Fitting a minibinder to RPN8/RPN11

Let's begin with a phenylalanine, its greasy ring standing out from a helix of our target, the proteasome lid subunit RPN8/RPN11 from Bacillaceae. A 65-residue minibinder lays two helices around that ring. Every structure and every change in binding you'll meet comes from computation, with nothing measured.

Here is the target: MAPAMGANGINDSLKNEAPPKDYKIKRDIYERIIAYCEKALPNEACGLLSEVGSVGSSIWPIKNESLNRNRFFMSVDAIKRAFYKMEEKGEHLSAIFHSHPSTPPIPSSYDIKNNPYRSLAYIIVSFYKGKADMACFKMDGKTIAPMKIIIIDD

And here is the starting binder: MSRRRRRRLRRIAKLFRQLEREARRIIRAYNRSGDPDDDADDLDEELEFLIDRYLHMIAAEYRRR

Backbone model:
């Protein structure tokens, strides 16, 4: 099924609920997320991002250990190791990301279902129709707000 | 390391220990079922929800004063 809830559909449904906040990210990190996810094709890739001064500044790739090809899963040990490396760099966990190898960068009903309130940005990288694309969302289980990605040069 | 940062990291370490305990409980319950047809998707889904909850609590520690 391709409910293919285009980004427009989600954006329209959320535009009057809460203003989206920006997710700022360094250009080289933006490019590295895409390259990492592309290298994993046709499999889903996932990982974490950390920030300094509200700017996404490091990528933390994590092995996708899901038993289901259409999902991603990060082990607790991998998350913990990444977290303490972030702390060593003086950076703070700011986002979770995963890829959609062949569907648009829109949260699936599974991605939305039963999500708890979150302070993390939720990033989806897509290779739908062979085009790399990235979308960012903030989710709290009741609402989904798109977040504008702002790429910071230097 | 400041006292505030040290207290935050202690709270976060506690959250990771709780997460690890709960994850082991879920995995053990799945393994004890003995049913080869138990859906691995259900295990992955339950662990994902658990991890998401704890990641939210961990991230929220940076909003505390």
């Amino acid at each position: 099924m391709a409910p293919a809830m285009g980004a427009n559909g989600i954006n329209d449904s959320l535009k009057n609920e809460a203003p989206p906040k920006d997710y700022k990210i360094k250009r080289d990190i933006y490019e590295r997320i895409i390259a990492y996810c592309e290298k994993a094709l046709p499999n889903e890739a996932c990982g974490l991002l950390s920030e300094v001064g509200s700017v996404g500044s490091s990528i933390w790739p994590i092995k996708n250990e899901s038993l289901n090809r259409n999902r991603f899963f990060m082990s607790v040990d991998a998350i913990k190791r990444a977290f303490y490396k972030m702390e060593e760099k003086g950076e703070h966990l700011s986002a979770i990301f995963h890829s959609h190898p062949s569907t648009p960068p829109i949260p699936s009903s599974y991605d939305i279902k039963n999500n708890p309130y979150r302070s993390l940005a939720y990033i989806i990288v897509s290779f739908y129709k062979g085009k790399a694309d990235m979308a960012c969302f903030k989710m709290d289980g009741k609402t989904i707000a798109p977040m504008k990605i702002i790429i910071i040069d230097d | 390391m400041s006292r505030r940062r040290r207290r935050r990291l202690r709270r976060i370490a506690k959250l990771f220990r709780q997460l690890e305990r709960e994850a082991r409980r879920i995995i053990r319950a799945y393994n004890r079922s003995g049913d080869p047809d138990d859906d691995a998707d259900d295990l992955d889904e339950e662990l994902e929800f658990l991890i998401d909850r704890y990641l939210h609590m961990i991230a929220a520690e940076y909003r505390r004063r």

That ring is target F83. The binder's first helix runs along target V76 to E87, while its second also reaches the loops around target L67 and Y117. Each mutant is compared with the best binder so far, the parent sequence.

First comes D41E, on the second helix, where the aspartate hydrogen-bonds to target N68 and R71. As a variant of the parent sequence, it is predicted to bind about equally well. The glutamate forms a salt bridge with R71 but gives up N68, apparently an even trade, and we leave it behind.

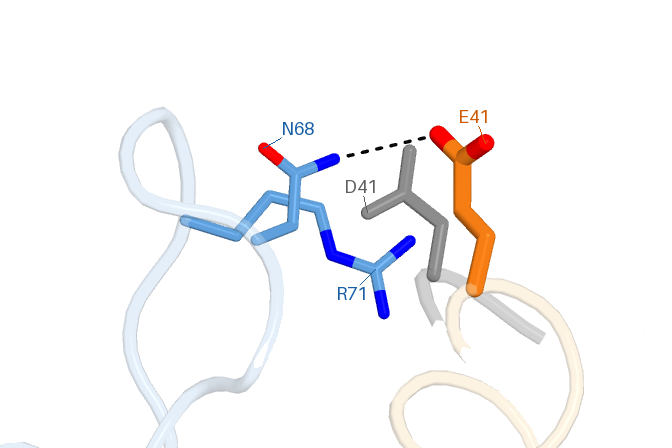
D41E beside target N68 and R71, with the old side chain gray, the new one orange and target residues blue, as in all the close-ups. These views use one predicted model apiece and draw its polar contacts as dashes; a bond that most other predictions lack is treated as absent in the text.

Now take L9Q with E48Q. Binder L9 rests on target F83 and E87, and binder E48 hydrogen-bonds to target Y110. Our model suggests that the pair hinders recognition. Q9 finds no lasting partner and Q48 only grazes its surroundings. Either loss could be responsible, and neither mutation stays.

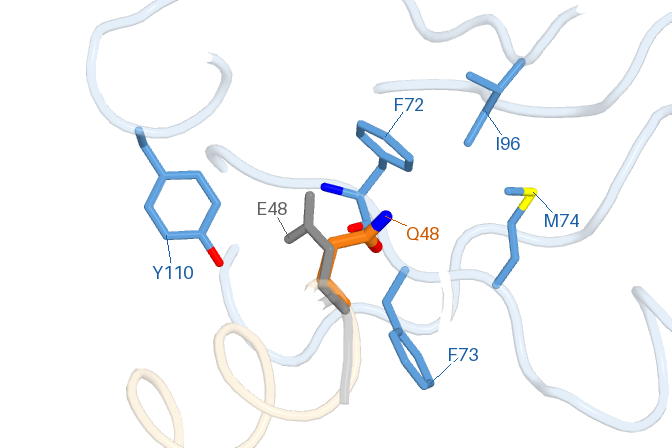
E48Q among target F72, F73, M74 and Y110.

Y62W replaces a second-helix tyrosine that lies against target F83 and H92 and hydrogen-bonds to E87. For binding, it is predicted to be detrimental, so tyrosine stays. The mutant can't be placed reliably; perhaps tryptophan is too bulky, or the hydroxyl is missed.

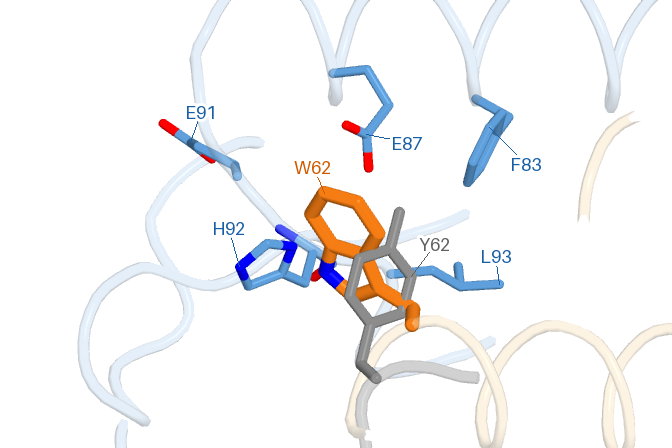
Y62W overlaid on the earlier pose, near target F83, E87 and H92.

Next are F49T and D52H. Binder F49 leans on target N114, and binder D52 makes a salt bridge with target R118. What the pair does, basically, is boost predicted binding, and it enters the parent sequence. T49 hydrogen-bonds to N114, while H52 settles against target F72 and I96. A polar partner may suit the asparagine, and a ring those greasy neighbors, but we can't divide the credit.

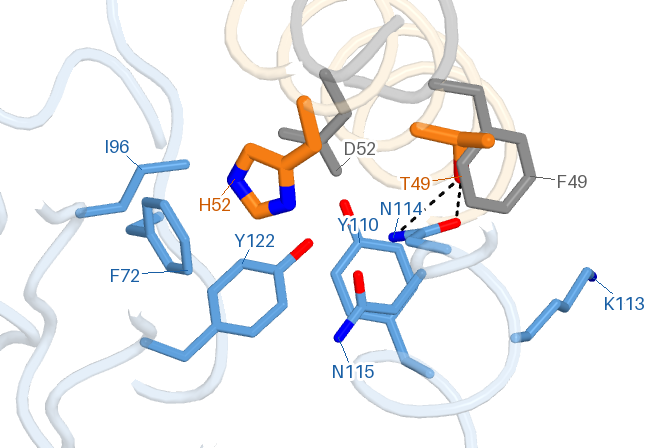
F49T and D52H near target F72, I96 and N114.

E48K reverses the charge of a residue that now touches target F72 and F73 as well as bonding to Y110. What it does to computed binding is leave it about as is. Lysine keeps only the F72 contact, so the Y110 bond seems dispensable. The parent sequence stands.

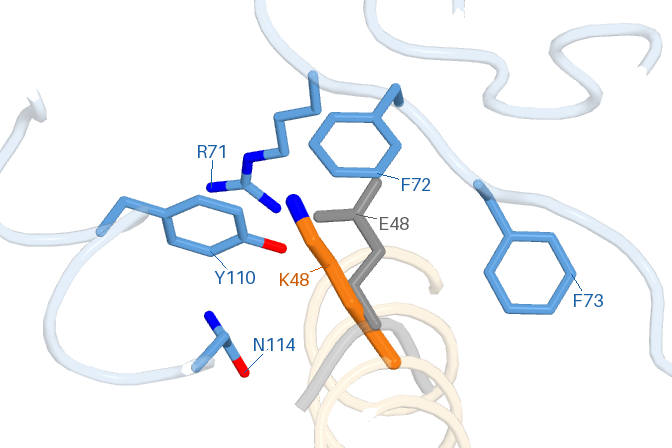
E48K beside target F72, F73 and Y110.

Consider R5Y with L55R. Binder R5 forms a salt bridge with target E87, and binder L55 nestles against target I79 and I96. This mutant is predicted to be a far weaker binder, and we drop it. There is no trustworthy pose to inspect, though losing a salt bridge and pushing a charge among isoleucines could both hurt.

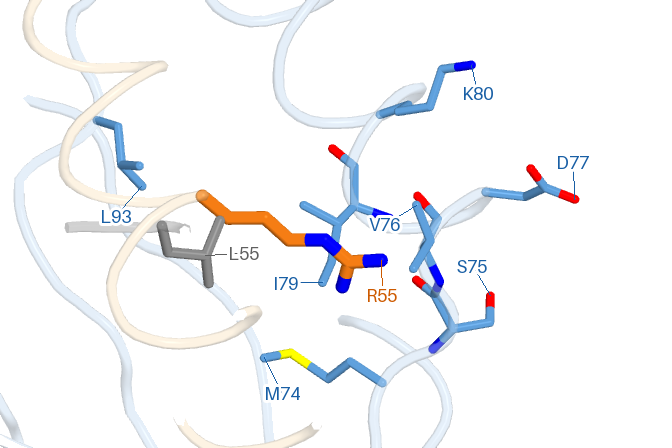
L55R overlaid on the earlier pose, near target V76, I79 and L93.

L55Y changes that same leucine alone, where it meets target I79 and I96. Our model suggests that it severely hinders recognition, again with no dependable pose. Leucine stays. Tyrosine and arginine are both larger and more polar, so I infer a snug, nonpolar site.

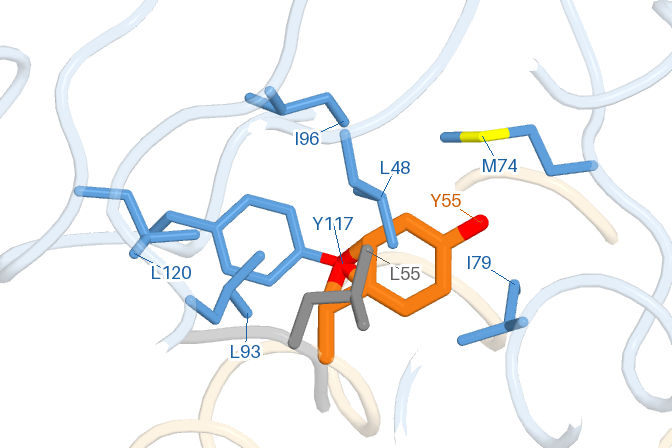
L55Y among target I79, L93 and I96.

On the first helix, we pair L9F with E20G. The leucine touches target F83 and E87; the glutamate touches target V76 and bridges to K80, near the like-charged D77. For binding, the pair is expected to be detrimental, and we discard it. F9 keeps its neighbors and adds target Y84, but G20 loses contact. The lost salt bridge, or glycine loosening the helix, may outweigh the added packing.

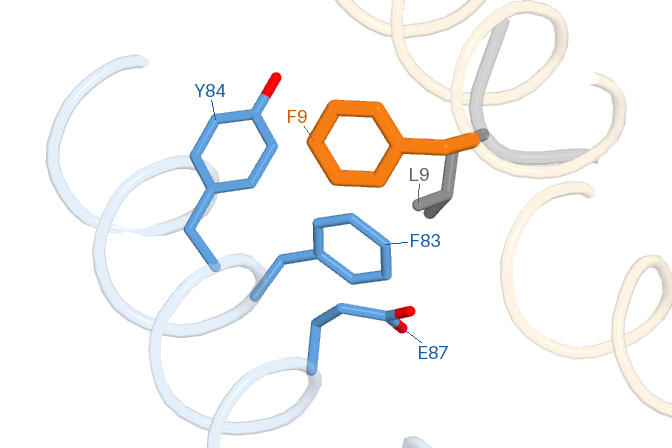
L9F against target F83, Y84 and E87.

We return to D41E, with the aspartate now just brushing target R71. What it does, basically, is leave predicted binding as it was. Glutamate also just brushes R71, which probably explains the tie, and it isn't adopted.

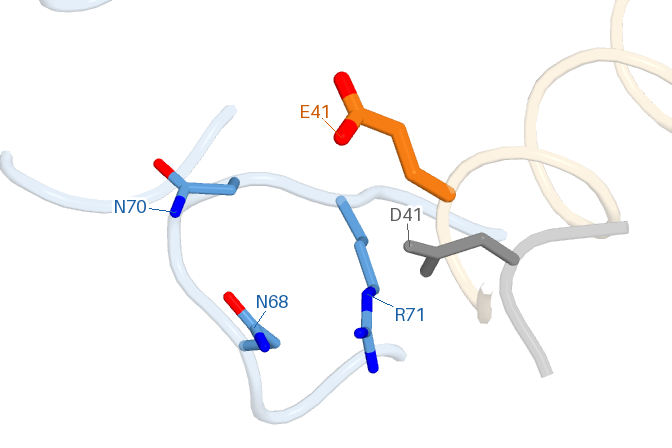
D41E near target N68, N70 and R71.

A turn along the helix is D44Q, where the aspartate makes only glancing contact with target R71 and Y110. What this does to modelled binding is strengthen it greatly, and it joins the parent sequence. Glutamine hydrogen-bonds to target S66 and the backbone of L67, and lies against F73. Its longer, neutral side chain can donate hydrogen bonds, which likely suits this loop.

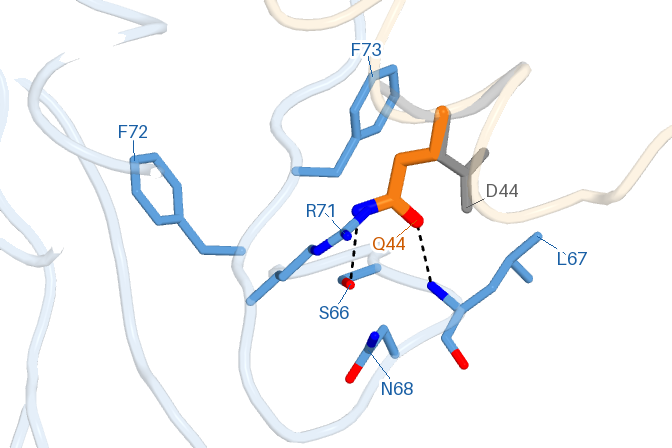
D44Q beside target S66, L67 and F73, with the old binder overlaid on the new pose.

Now we combine E46Q and R63Y. Binder E46 has no persistent target contact, while binder R63 bonds to the backbone of target S119, near the positive K138. The mutant is predicted to be about as effective a binder, so we keep neither mutation. Q46 stays unengaged and Y63 skims target E51 and S119. Relief from charge repulsion may offset the lost bond.

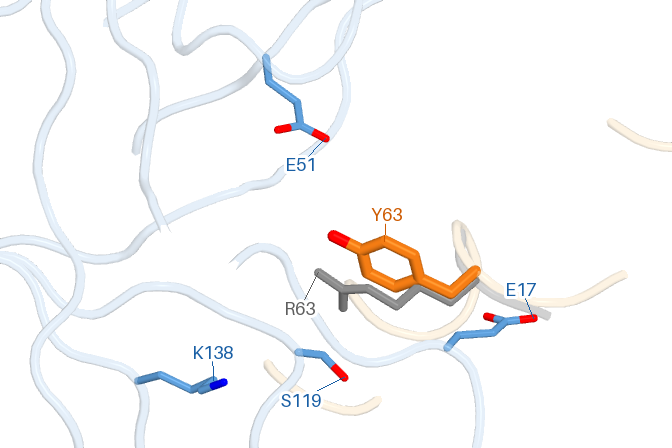
R63Y near target E51, S119 and K138.

Here is E48K again, now alongside binder Q44, with the glutamate touching target F73 and bonding to Y110. Our model suggests that it enhances recognition, and we carry it forward. Lysine bonds to the backbone of target F72 and stretches across F72, F73 and N114, while Q44 trades its S66 bond for the backbone of target E65. Since the same mutation was neutral earlier, its benefit seems to depend on Q44.

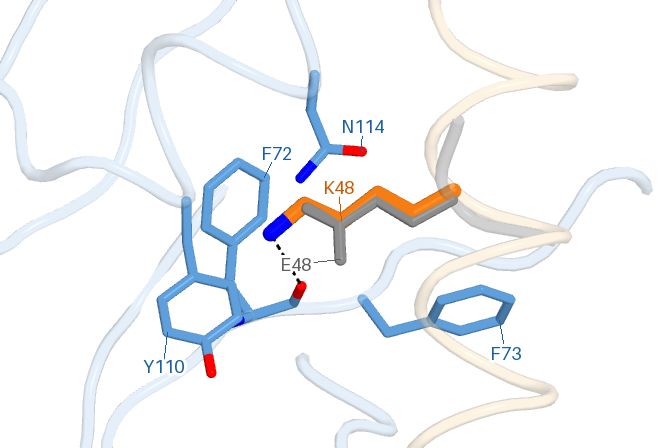
E48K among target F72, F73, Y110 and N114.

I12L reshapes a first-helix side chain resting on target F83. For binding, it is predicted to be detrimental, and isoleucine stays. Leucine still touches the ring, but binder L9 no longer does, so the branching may matter for how these neighbors fit together.

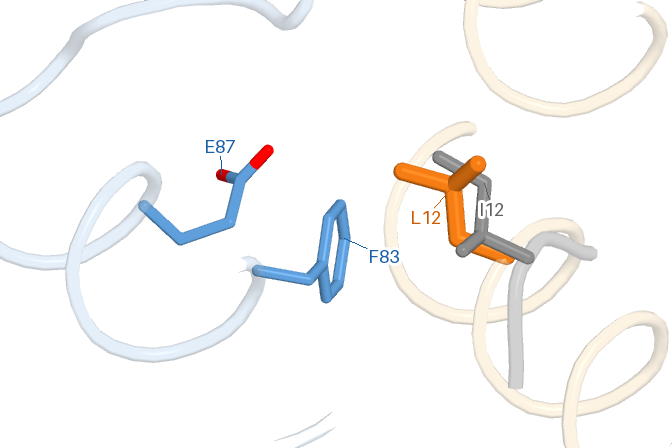
I12L beside target F83 and E87.

Take D41W with Y62R. The aspartate lightly touches target L67, N68 and R71; the tyrosine contacts target F83, H92 and E87. What the pair does, basically, is sharply reduce expected binding, and we set it aside. W41 leans on R71, and R62 bonds to E87 and H92 but leaves F83. The whole binder shifts, and its Q44 and K48 lose packing. New polar bonds may not repay that disruption, though either mutation could cause it.

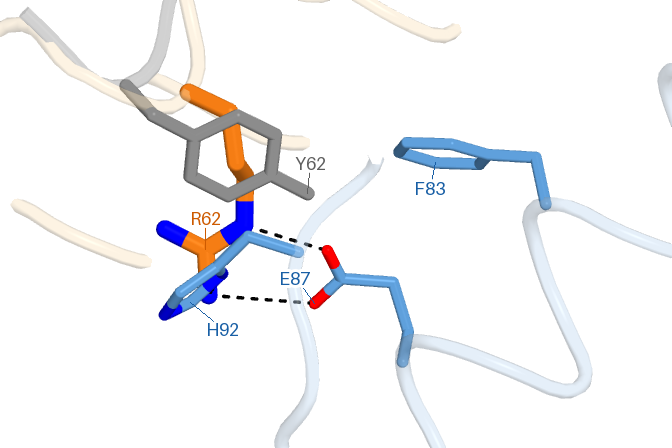
Y62R among target F83, E87 and H92.

A40P comes with D41E, near the start of the second helix. Both old residues graze target L67, the aspartate also N68 and R71. What the pair does to predicted binding is strengthen it, so both enter the parent sequence. P40 and E41 press against L67, and E41 hydrogen-bonds to N68. Proline often suits a helix's first turn and may position the glutamate, which was neutral alone in earlier backgrounds, but proline is never tested alone.

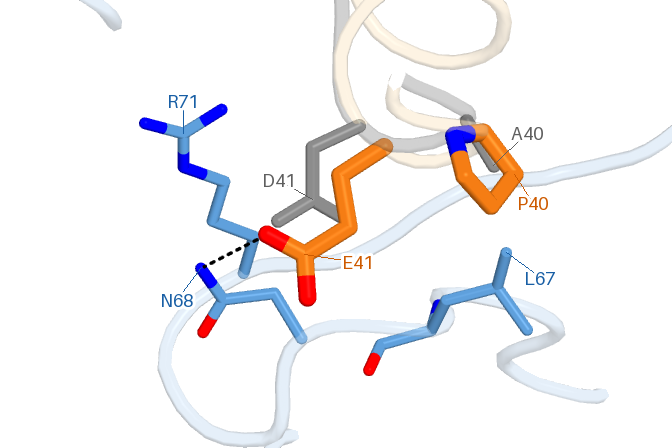
A40P and D41E beside target L67, N68 and R71.

A13G and A59G each remove a methyl group. Binder A13 hardly reaches target Y84, while binder A59 sits against target L93, S119 and L120. The mutant is computed to be about equally effective, and the alanines stay. Both glycines make only faint contact, suggesting these methyls contribute little.

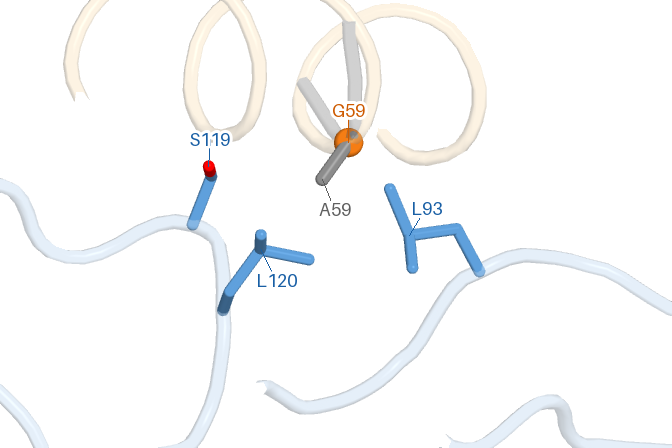
A59G near target L93, S119 and L120.

Then there is L19F with R53M. Binder L19 touches target V76, and binder R53 touches target P116. Our model suggests that the pair strongly hinders recognition, so we keep neither. F19 stays on V76 and M53 moves to target Y117, while binder F16, H52 and H56 lose packing. The larger ring might disturb the fit, but the contacts don't settle the cause.

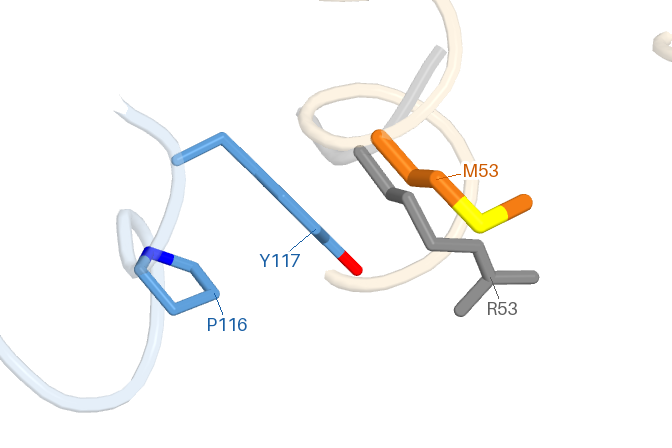
R53M beside target P116 and Y117.

Our best design carries A40P, D41E, D44Q, E48K, F49T and D52H. It is predicted to bind far better than the starting binder, with a confidently modelled interface.

Its sequence is: MSRRRRRRLRRIAKLFRQLEREARRIIRAYNRSGDPDDDPEDLQEELKTLIHRYLHMIAAEYRRR

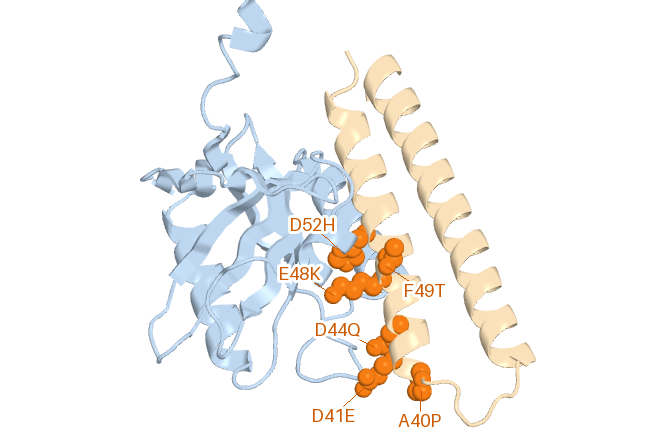
The final complex, with the target pale blue, the binder pale orange and side chains that differ from the start as orange spheres.

So what does this target want? The predictions favor a closely fitted nonpolar core: binder L9, I12, F16, I58 and Y62 around target F83, with L55 against target I79 and I96. Isoleucine is preferred at 12, leucine at 55 and tyrosine at 62. At the rim, they favor keeping binder R5 and E20 opposite target E87 and K80, though neither is tested alone.

Along the target's loops, they favor side chains that both pack and hydrogen-bond: above all glutamine at binder 44, then lysine at 48 beside it, both reaching the target's backbone. Proline 40 with glutamate 41 suits target L67 and N68, and threonine 49 with histidine 52 suits target N114 and F72. Avoid larger, more polar residues at binder 55, and be wary of replacing the tyrosine at 62 or combining F19 with M53.